Biochemist: A protein face that mixes oily side chains with charged ones is awkward to bind, since covering the first risks stripping water from the second. That is the problem posed by the bacterial ATP-dependent Clp protease adapter protein ClpS. The binder is a nanobody, numbered sequentially rather than by an antibody scheme.

The target: MPDLPDRADDAEVLSETASKLEKPKLYKVLLHNDDFTTMDFVVFILSHVFSRPEAESIAIMLQVHNEGVGVAGIYPYEIATMKADKATNLAKAREFPLLCTIEEE

The starting nanobody: QVQLVESGGGLVQPGGRLRLSCAASGFTSSILLVQWYRQSPGTERELVAAIGSEDPFTDYGDSVKGRFTISRDNAKTTVYLEMNSLKPEDTATYYCSALTLRGKYWGRGTQVTVSS

Structural biologist: Every structure and binding outcome here comes from computation, with no experimental measurement behind it. Each variant is built on the best design so far, the incumbent, and compared with it. The starting nanobody has no reliable pose, so its residues have no contacts I can assign.

Biochemist: How does L32M, in the binder's CDR1, affect the bound state?

Structural biologist: It is predicted to destabilise it. Methionine is more flexible than leucine and still nonpolar, but the pose remains uncertain, so contacts offer no explanation.

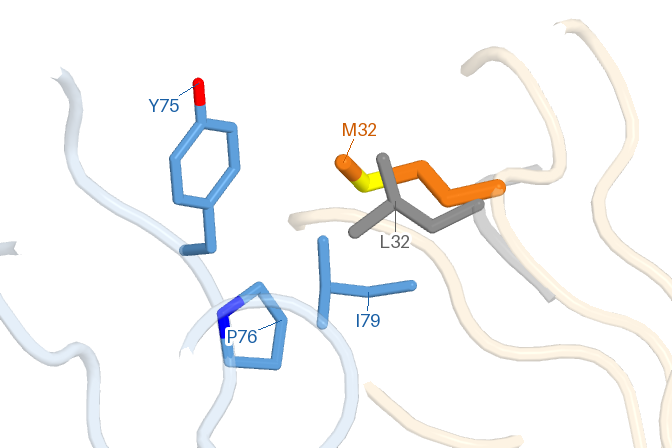
L32M near target Tyr75, Pro76 and Ile79, with the old binder laid onto the new pose, the old side chain gray, the new one orange and target residues blue. In every panel, a dashed line is a polar contact in that particular model; some don't hold up in repeat predictions, and the text doesn't count them.

Biochemist: L32F puts an aromatic ring there. Keep or toss?

Structural biologist: Toss; predicted binding worsens, and the nanobody still has no dependable placement.

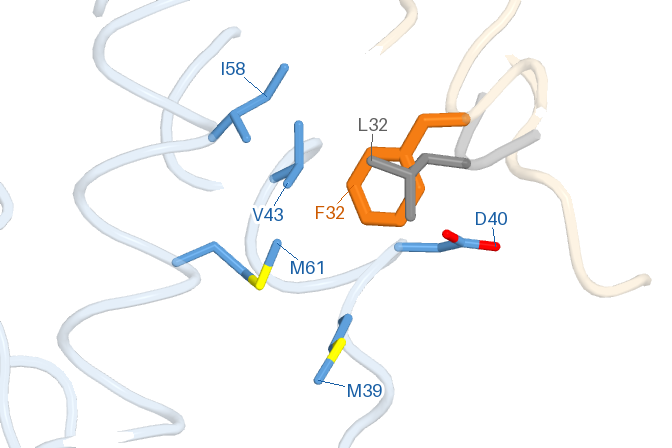
L32F with target Met39, Asp40, Val43, Ile58 and Met61.

Biochemist: G52R/L101Y adds a positive charge to CDR2 and a phenol to CDR3. Is it predicted to bind more strongly?

Structural biologist: No, more weakly. The pose is unresolved, and I cannot separate the two mutations.

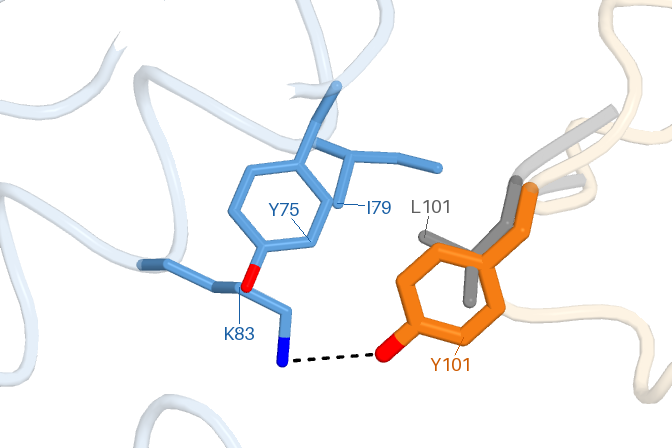
L101Y near target Tyr75, Ile79 and Lys83, with the old binder laid onto the new pose.

Biochemist: I need something at least as good as the incumbent. Does L33V, in CDR1, clear that bar?

Structural biologist: No, its predicted binding falls short. Valine is shorter and branches nearer the backbone, but without a settled pose I cannot say which matters.

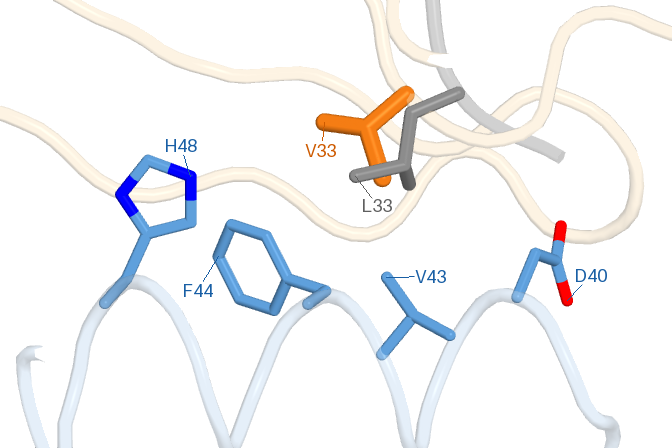
L33V with target Asp40, Val43, Phe44 and His48.

Biochemist: I'm deciding whether to order L99W, which enlarges a CDR3 side chain. Better or worse?

Structural biologist: Worse; modelled binding drops, and there is no trustworthy position for the indole.

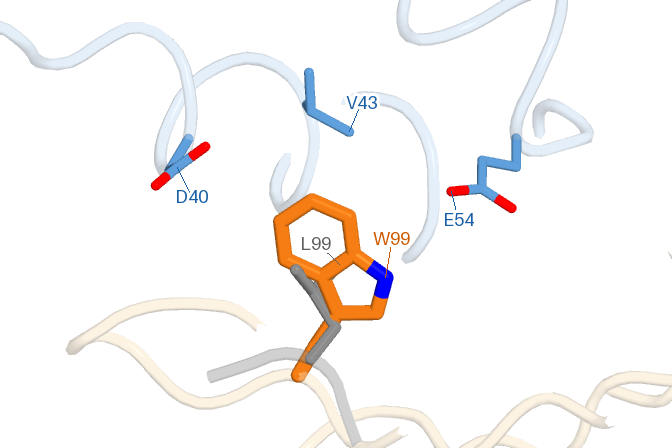
L99W near target Asp40, Val43 and Glu54, with the old binder laid onto the new pose.

Biochemist: Is L33E/L99F, an acid in CDR1 and a ring in CDR3, deleterious?

Structural biologist: Yes, in the prediction. Either mutation could be responsible, and the complex remains ill defined.

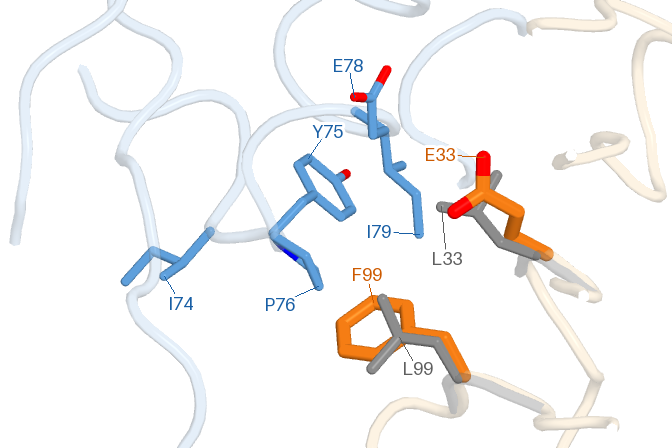
L33E/L99F near target Tyr75, Glu78 and Ile79, with the old binder laid onto the new pose.

Biochemist: L32F/F57D adds a ring to CDR1 and swaps one in CDR2 for a carboxylate. What happens to the bound state?

Structural biologist: It is computed to be less stable, with no reliable geometry to show why.

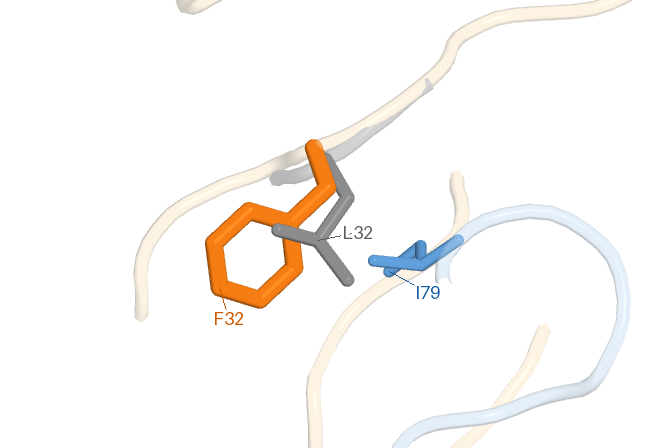
L32F near target Ile79, with the old binder laid onto the new pose.

Biochemist: A50E/L99W pairs an acid in CDR2 with that tryptophan. Keep or toss?

Structural biologist: Toss; binding is expected to weaken, and the placement is again uncertain. The starting sequence remains the incumbent.

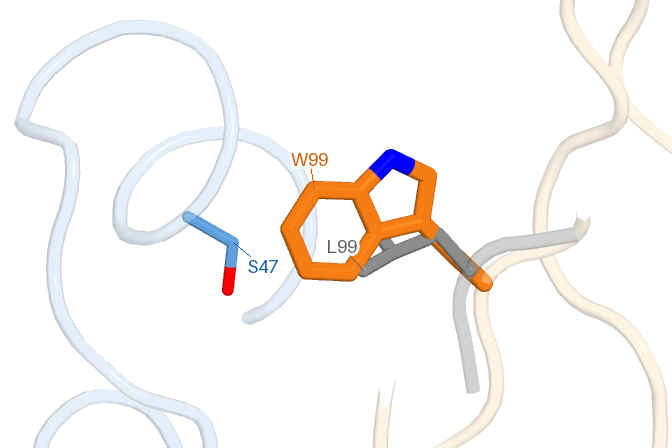
L99W near target Ser47, with the old binder laid onto the new pose.

Biochemist: G52A adds a methyl group to CDR2. Is it predicted to bind more strongly?

Structural biologist: Yes, far more strongly, and it becomes the incumbent. There is now a credible pose, with binder Ala52 against target Phe44. The methyl plausibly fills a small space beside that ring, and alanine may also restrain a loop that glycine leaves mobile. The earlier arginine may be too large here, though it comes with a second mutation.

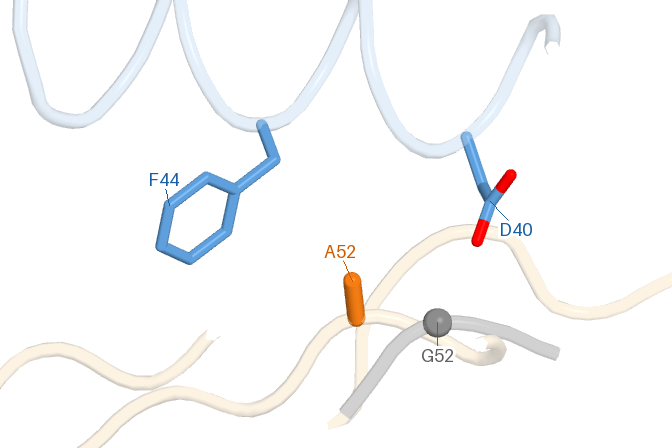
G52A with target Asp40 and Phe44.

Biochemist: In that pose, CDR2's Asp59 lies against target Phe44 and His48 and hydrogen bonds to the histidine. Does D59Y at least match the incumbent?

Structural biologist: No, it is predicted to fall far short, and the pose becomes unreliable. I infer that the short carboxylate suits target His48, whereas tyrosine adds bulk and holds its hydrogen-bonding group much farther out.

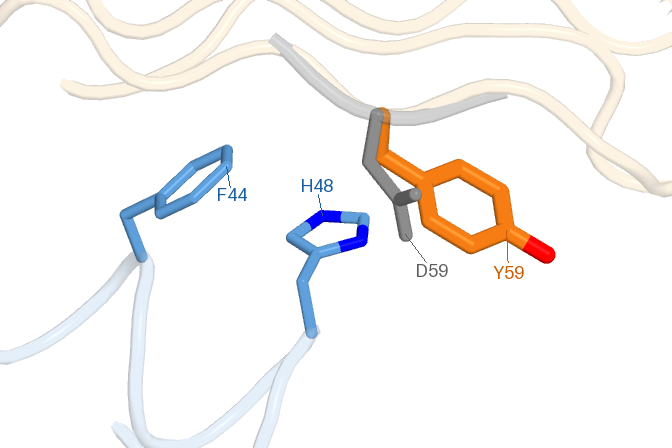
D59Y laid onto the earlier design's pose, with target Phe44 and His48.

Biochemist: Binder Glu54, also in CDR2, touches target Asp40 and makes a backbone hydrogen bond with it. Would ordering E54R get me better or worse binding?

Structural biologist: Worse, by prediction. Binder Arg54 keeps both interactions and also reaches target Thr38, so the contacts don't explain the drop. Putting a positive charge near an acid is no guarantee of improvement.

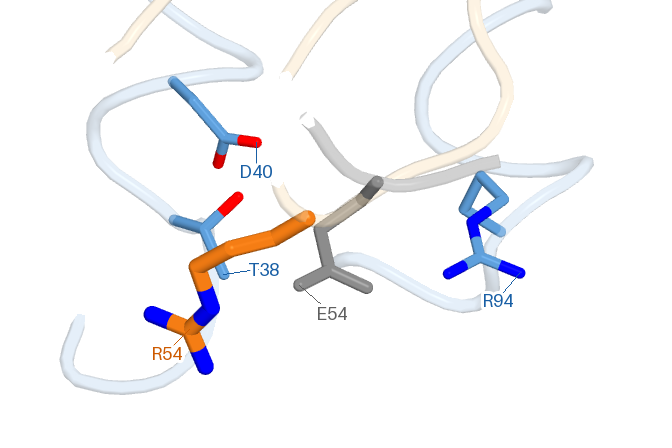
E54R with target Thr38, Asp40 and Arg94.

Biochemist: Binder Leu32 rests on target Met39, Asp40 and Ile58. Is L32H deleterious?

Structural biologist: Yes, severely so in the model, and no dependable pose survives. The target's methionine and isoleucine make that patch largely nonpolar, so burying an imidazole probably costs hydration that is not repaid.

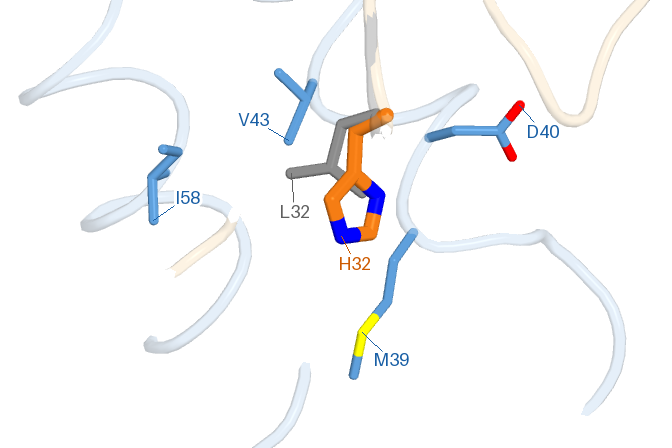
L32H laid onto the earlier design's pose, with target Met39, Asp40, Val43 and Ile58.

Biochemist: L32A/L99F shrinks that same leucine and enlarges binder Leu99, which meets target Glu54 and Ile58. How would you characterise the bound state?

Structural biologist: Greatly destabilised in the prediction, with the placement lost. Both leucines normally contact target Ile58. Alanine may leave a hollow and phenylalanine may crowd its neighbours, but this variant cannot distinguish those effects.

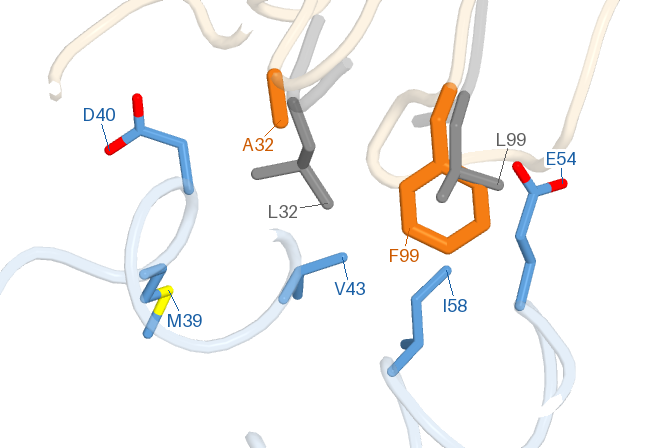
L32A/L99F laid onto the earlier design's pose, with target Met39, Asp40, Glu54 and Ile58.

Biochemist: Binder Leu33 contacts target Val43 and Phe44, while CDR2's Pro56 leans on target Arg94. L33V/P56Y: keep or toss?

Structural biologist: Toss; computed binding is much worse and the pose is in doubt. Valine may not reach as well as leucine, and removing proline may loosen the loop. L33V alone is unfavourable in the starting sequence, but its share of this loss is unknown.

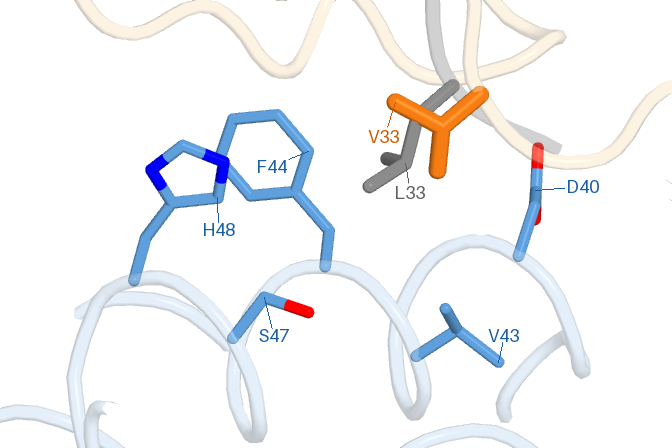
L33V with target Asp40, Val43, Phe44, Ser47 and His48.

Biochemist: Binder Phe57 sits against target Phe41, Phe44, Leu90 and Arg94. Is F57V predicted to bind more strongly?

Structural biologist: Yes, by a large margin, so it joins G52A in the incumbent. Val57 keeps both target phenylalanines and gives up Leu90 and Arg94, while binder Ala52 now also touches target Asp40. My reading is that a compact hydrophobe lets CDR2 seat better than the ring allows, even though it touches less of the target itself.

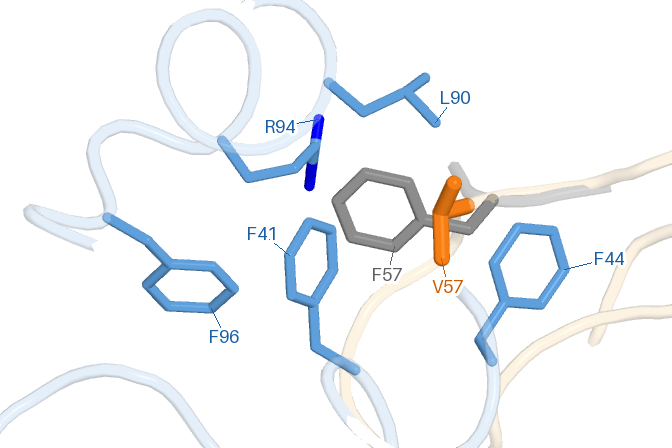
F57V with target Phe41, Phe44, Leu90, Arg94 and Phe96.

Biochemist: Binder Glu54 still has its contact and backbone bond with target Asp40, and CDR3's Arg102 has no consistent partner. Does E54I/R102S clear the incumbent's bar?

Structural biologist: No, its expected binding falls short. Ile54 retains the same interactions and Ser102 finds no lasting contact, so the cause is not evident. Both variants that replace binder Glu54 lose ground, which suggests the acid is useful, although R102S confounds this one.

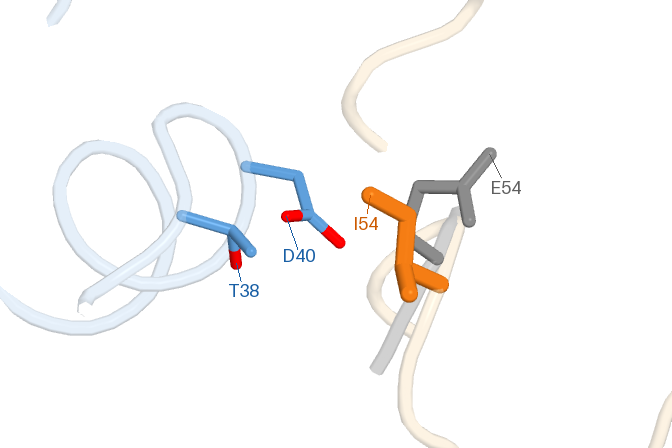
E54I with target Thr38 and Asp40.

Biochemist: Consider L32F on this background, where the leucine touches target Met39, Asp40 and Ile58. If I order it, is binding better or worse?

Structural biologist: Neither; it is predicted to be about the same, and the incumbent keeps leucine. The ring holds those contacts and extends to target Val43 and Met61, perhaps with a cost in fit that cancels the gain. The same mutation is unfavourable in the starting sequence, so its effect depends on the background.

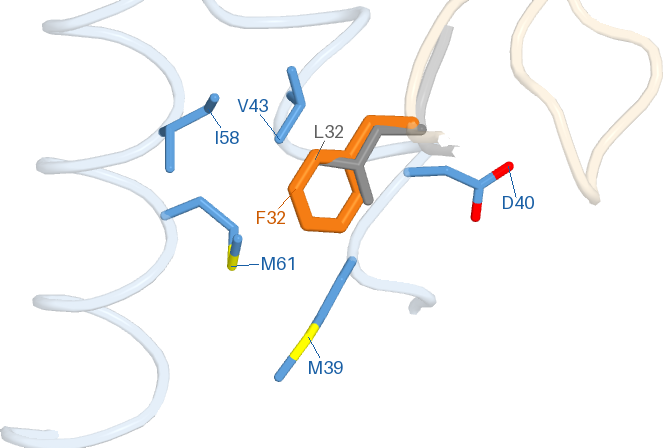
L32F with target Met39, Asp40, Val43, Ile58 and Met61.

Biochemist: Next door, binder Leu33 lies on target Val43 and Phe44. Is L33F deleterious?

Structural biologist: Yes, it is predicted to be. The ring adds target Ser47 and Glu54, and the surroundings shift. Binder Leu32 trades target Met39 for Val43, while binder Leu47 and Ala50 pick up target His48 and Phe44, respectively. However, binder Gln35 loses its hydrogen bond to target Glu54, and binder Ala52 leaves target Asp40. The extra bulk probably displaces interactions worth more than those it creates.

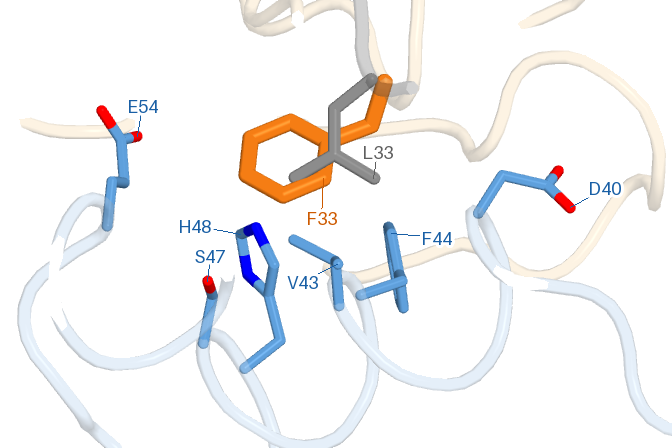
L33F with target Val43, Phe44, Ser47, His48 and Glu54.

Biochemist: In CDR2, Ser53 and Asp55 both make backbone hydrogen bonds to target Asp40. Asp55 also touches target Phe96 and Arg94, forming a salt bridge with the arginine. What does S53G/D55V do to the bound state?

Structural biologist: It stabilises it in the model, and both mutations are carried forward. The backbone bonds persist. Val55 gives up the arginine and lies against target Phe41 and Phe96. Elsewhere, binder Leu32 gains target Val43, binder Leu33 trades Val43 for His48, and framework Leu47 also meets His48. Covering the aromatic rings may be worth more than the salt bridge, and glycine may ease the turn, but neither mutation is tested alone.

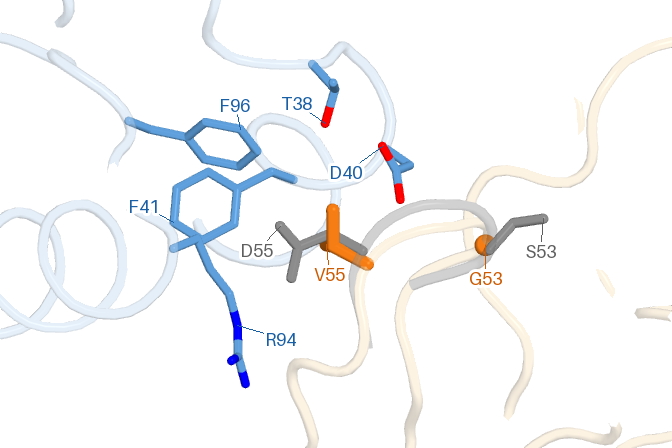
S53G/D55V with target Thr38, Asp40, Phe41, Arg94 and Phe96.

Biochemist: Which design comes out best overall?

Structural biologist: The one carrying G52A/S53G/D55V/F57V, all in CDR2. Its predicted binding is far better than the starting nanobody's, and its interface is modelled with confidence.

Its sequence: QVQLVESGGGLVQPGGRLRLSCAASGFTSSILLVQWYRQSPGTERELVAAIAGEVPVTDYGDSVKGRFTISRDNAKTTVYLEMNSLKPEDTATYYCSALTLRGKYWGRGTQVTVSS

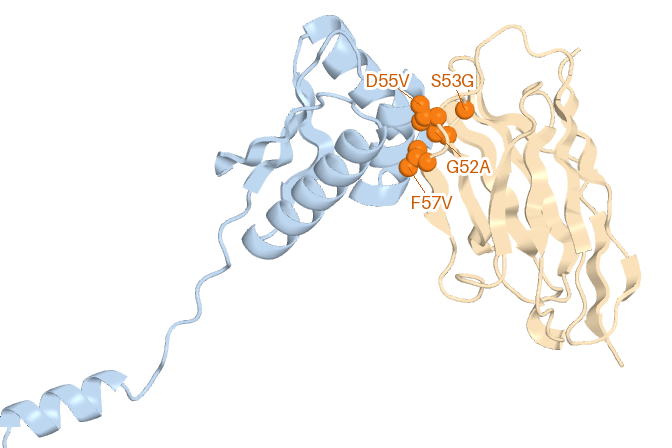
The whole final complex, with the target pale blue, the binder pale orange and the side chains that differ from the start as orange spheres.

Biochemist: So what does this target want from a binder?

Structural biologist: The predictions favour compact nonpolar side chains in CDR2 against the target's aromatic patch: Ala52 on Phe44, Val57 on Phe41 and Phe44, and Val55 on Phe41 and Phe96. The evidence is clearest for Ala52 and Val57, each a large gain alone. Binder residues 53 to 55 satisfy target Asp40 through backbone hydrogen bonds, and binder Pro56 rests on target Arg94 and makes a backbone bond to it.

Beside that loop, they favour a sizeable hydrophobe at binder position 32, leucine or, once CDR2 fits, phenylalanine, facing target Met39, Val43 and Ile58. Leucine remains the preferred residue at binder position 33, over target Phe44 and His48, and at 99, over target Glu54 and Ile58. Polar partners complete the modelled interface: binder Asp59 and Gln35 hydrogen bond to target His48, while Gln35 and binder Lys104 engage target Glu54, though those last two binder positions are untested.

They argue against histidine at binder position 32, aromatic bulk at 33 or 59 and probably 99, and replacing binder Glu54. On this surface, the predictions reward a close fit from modest side chains more than the extra reach of large ones.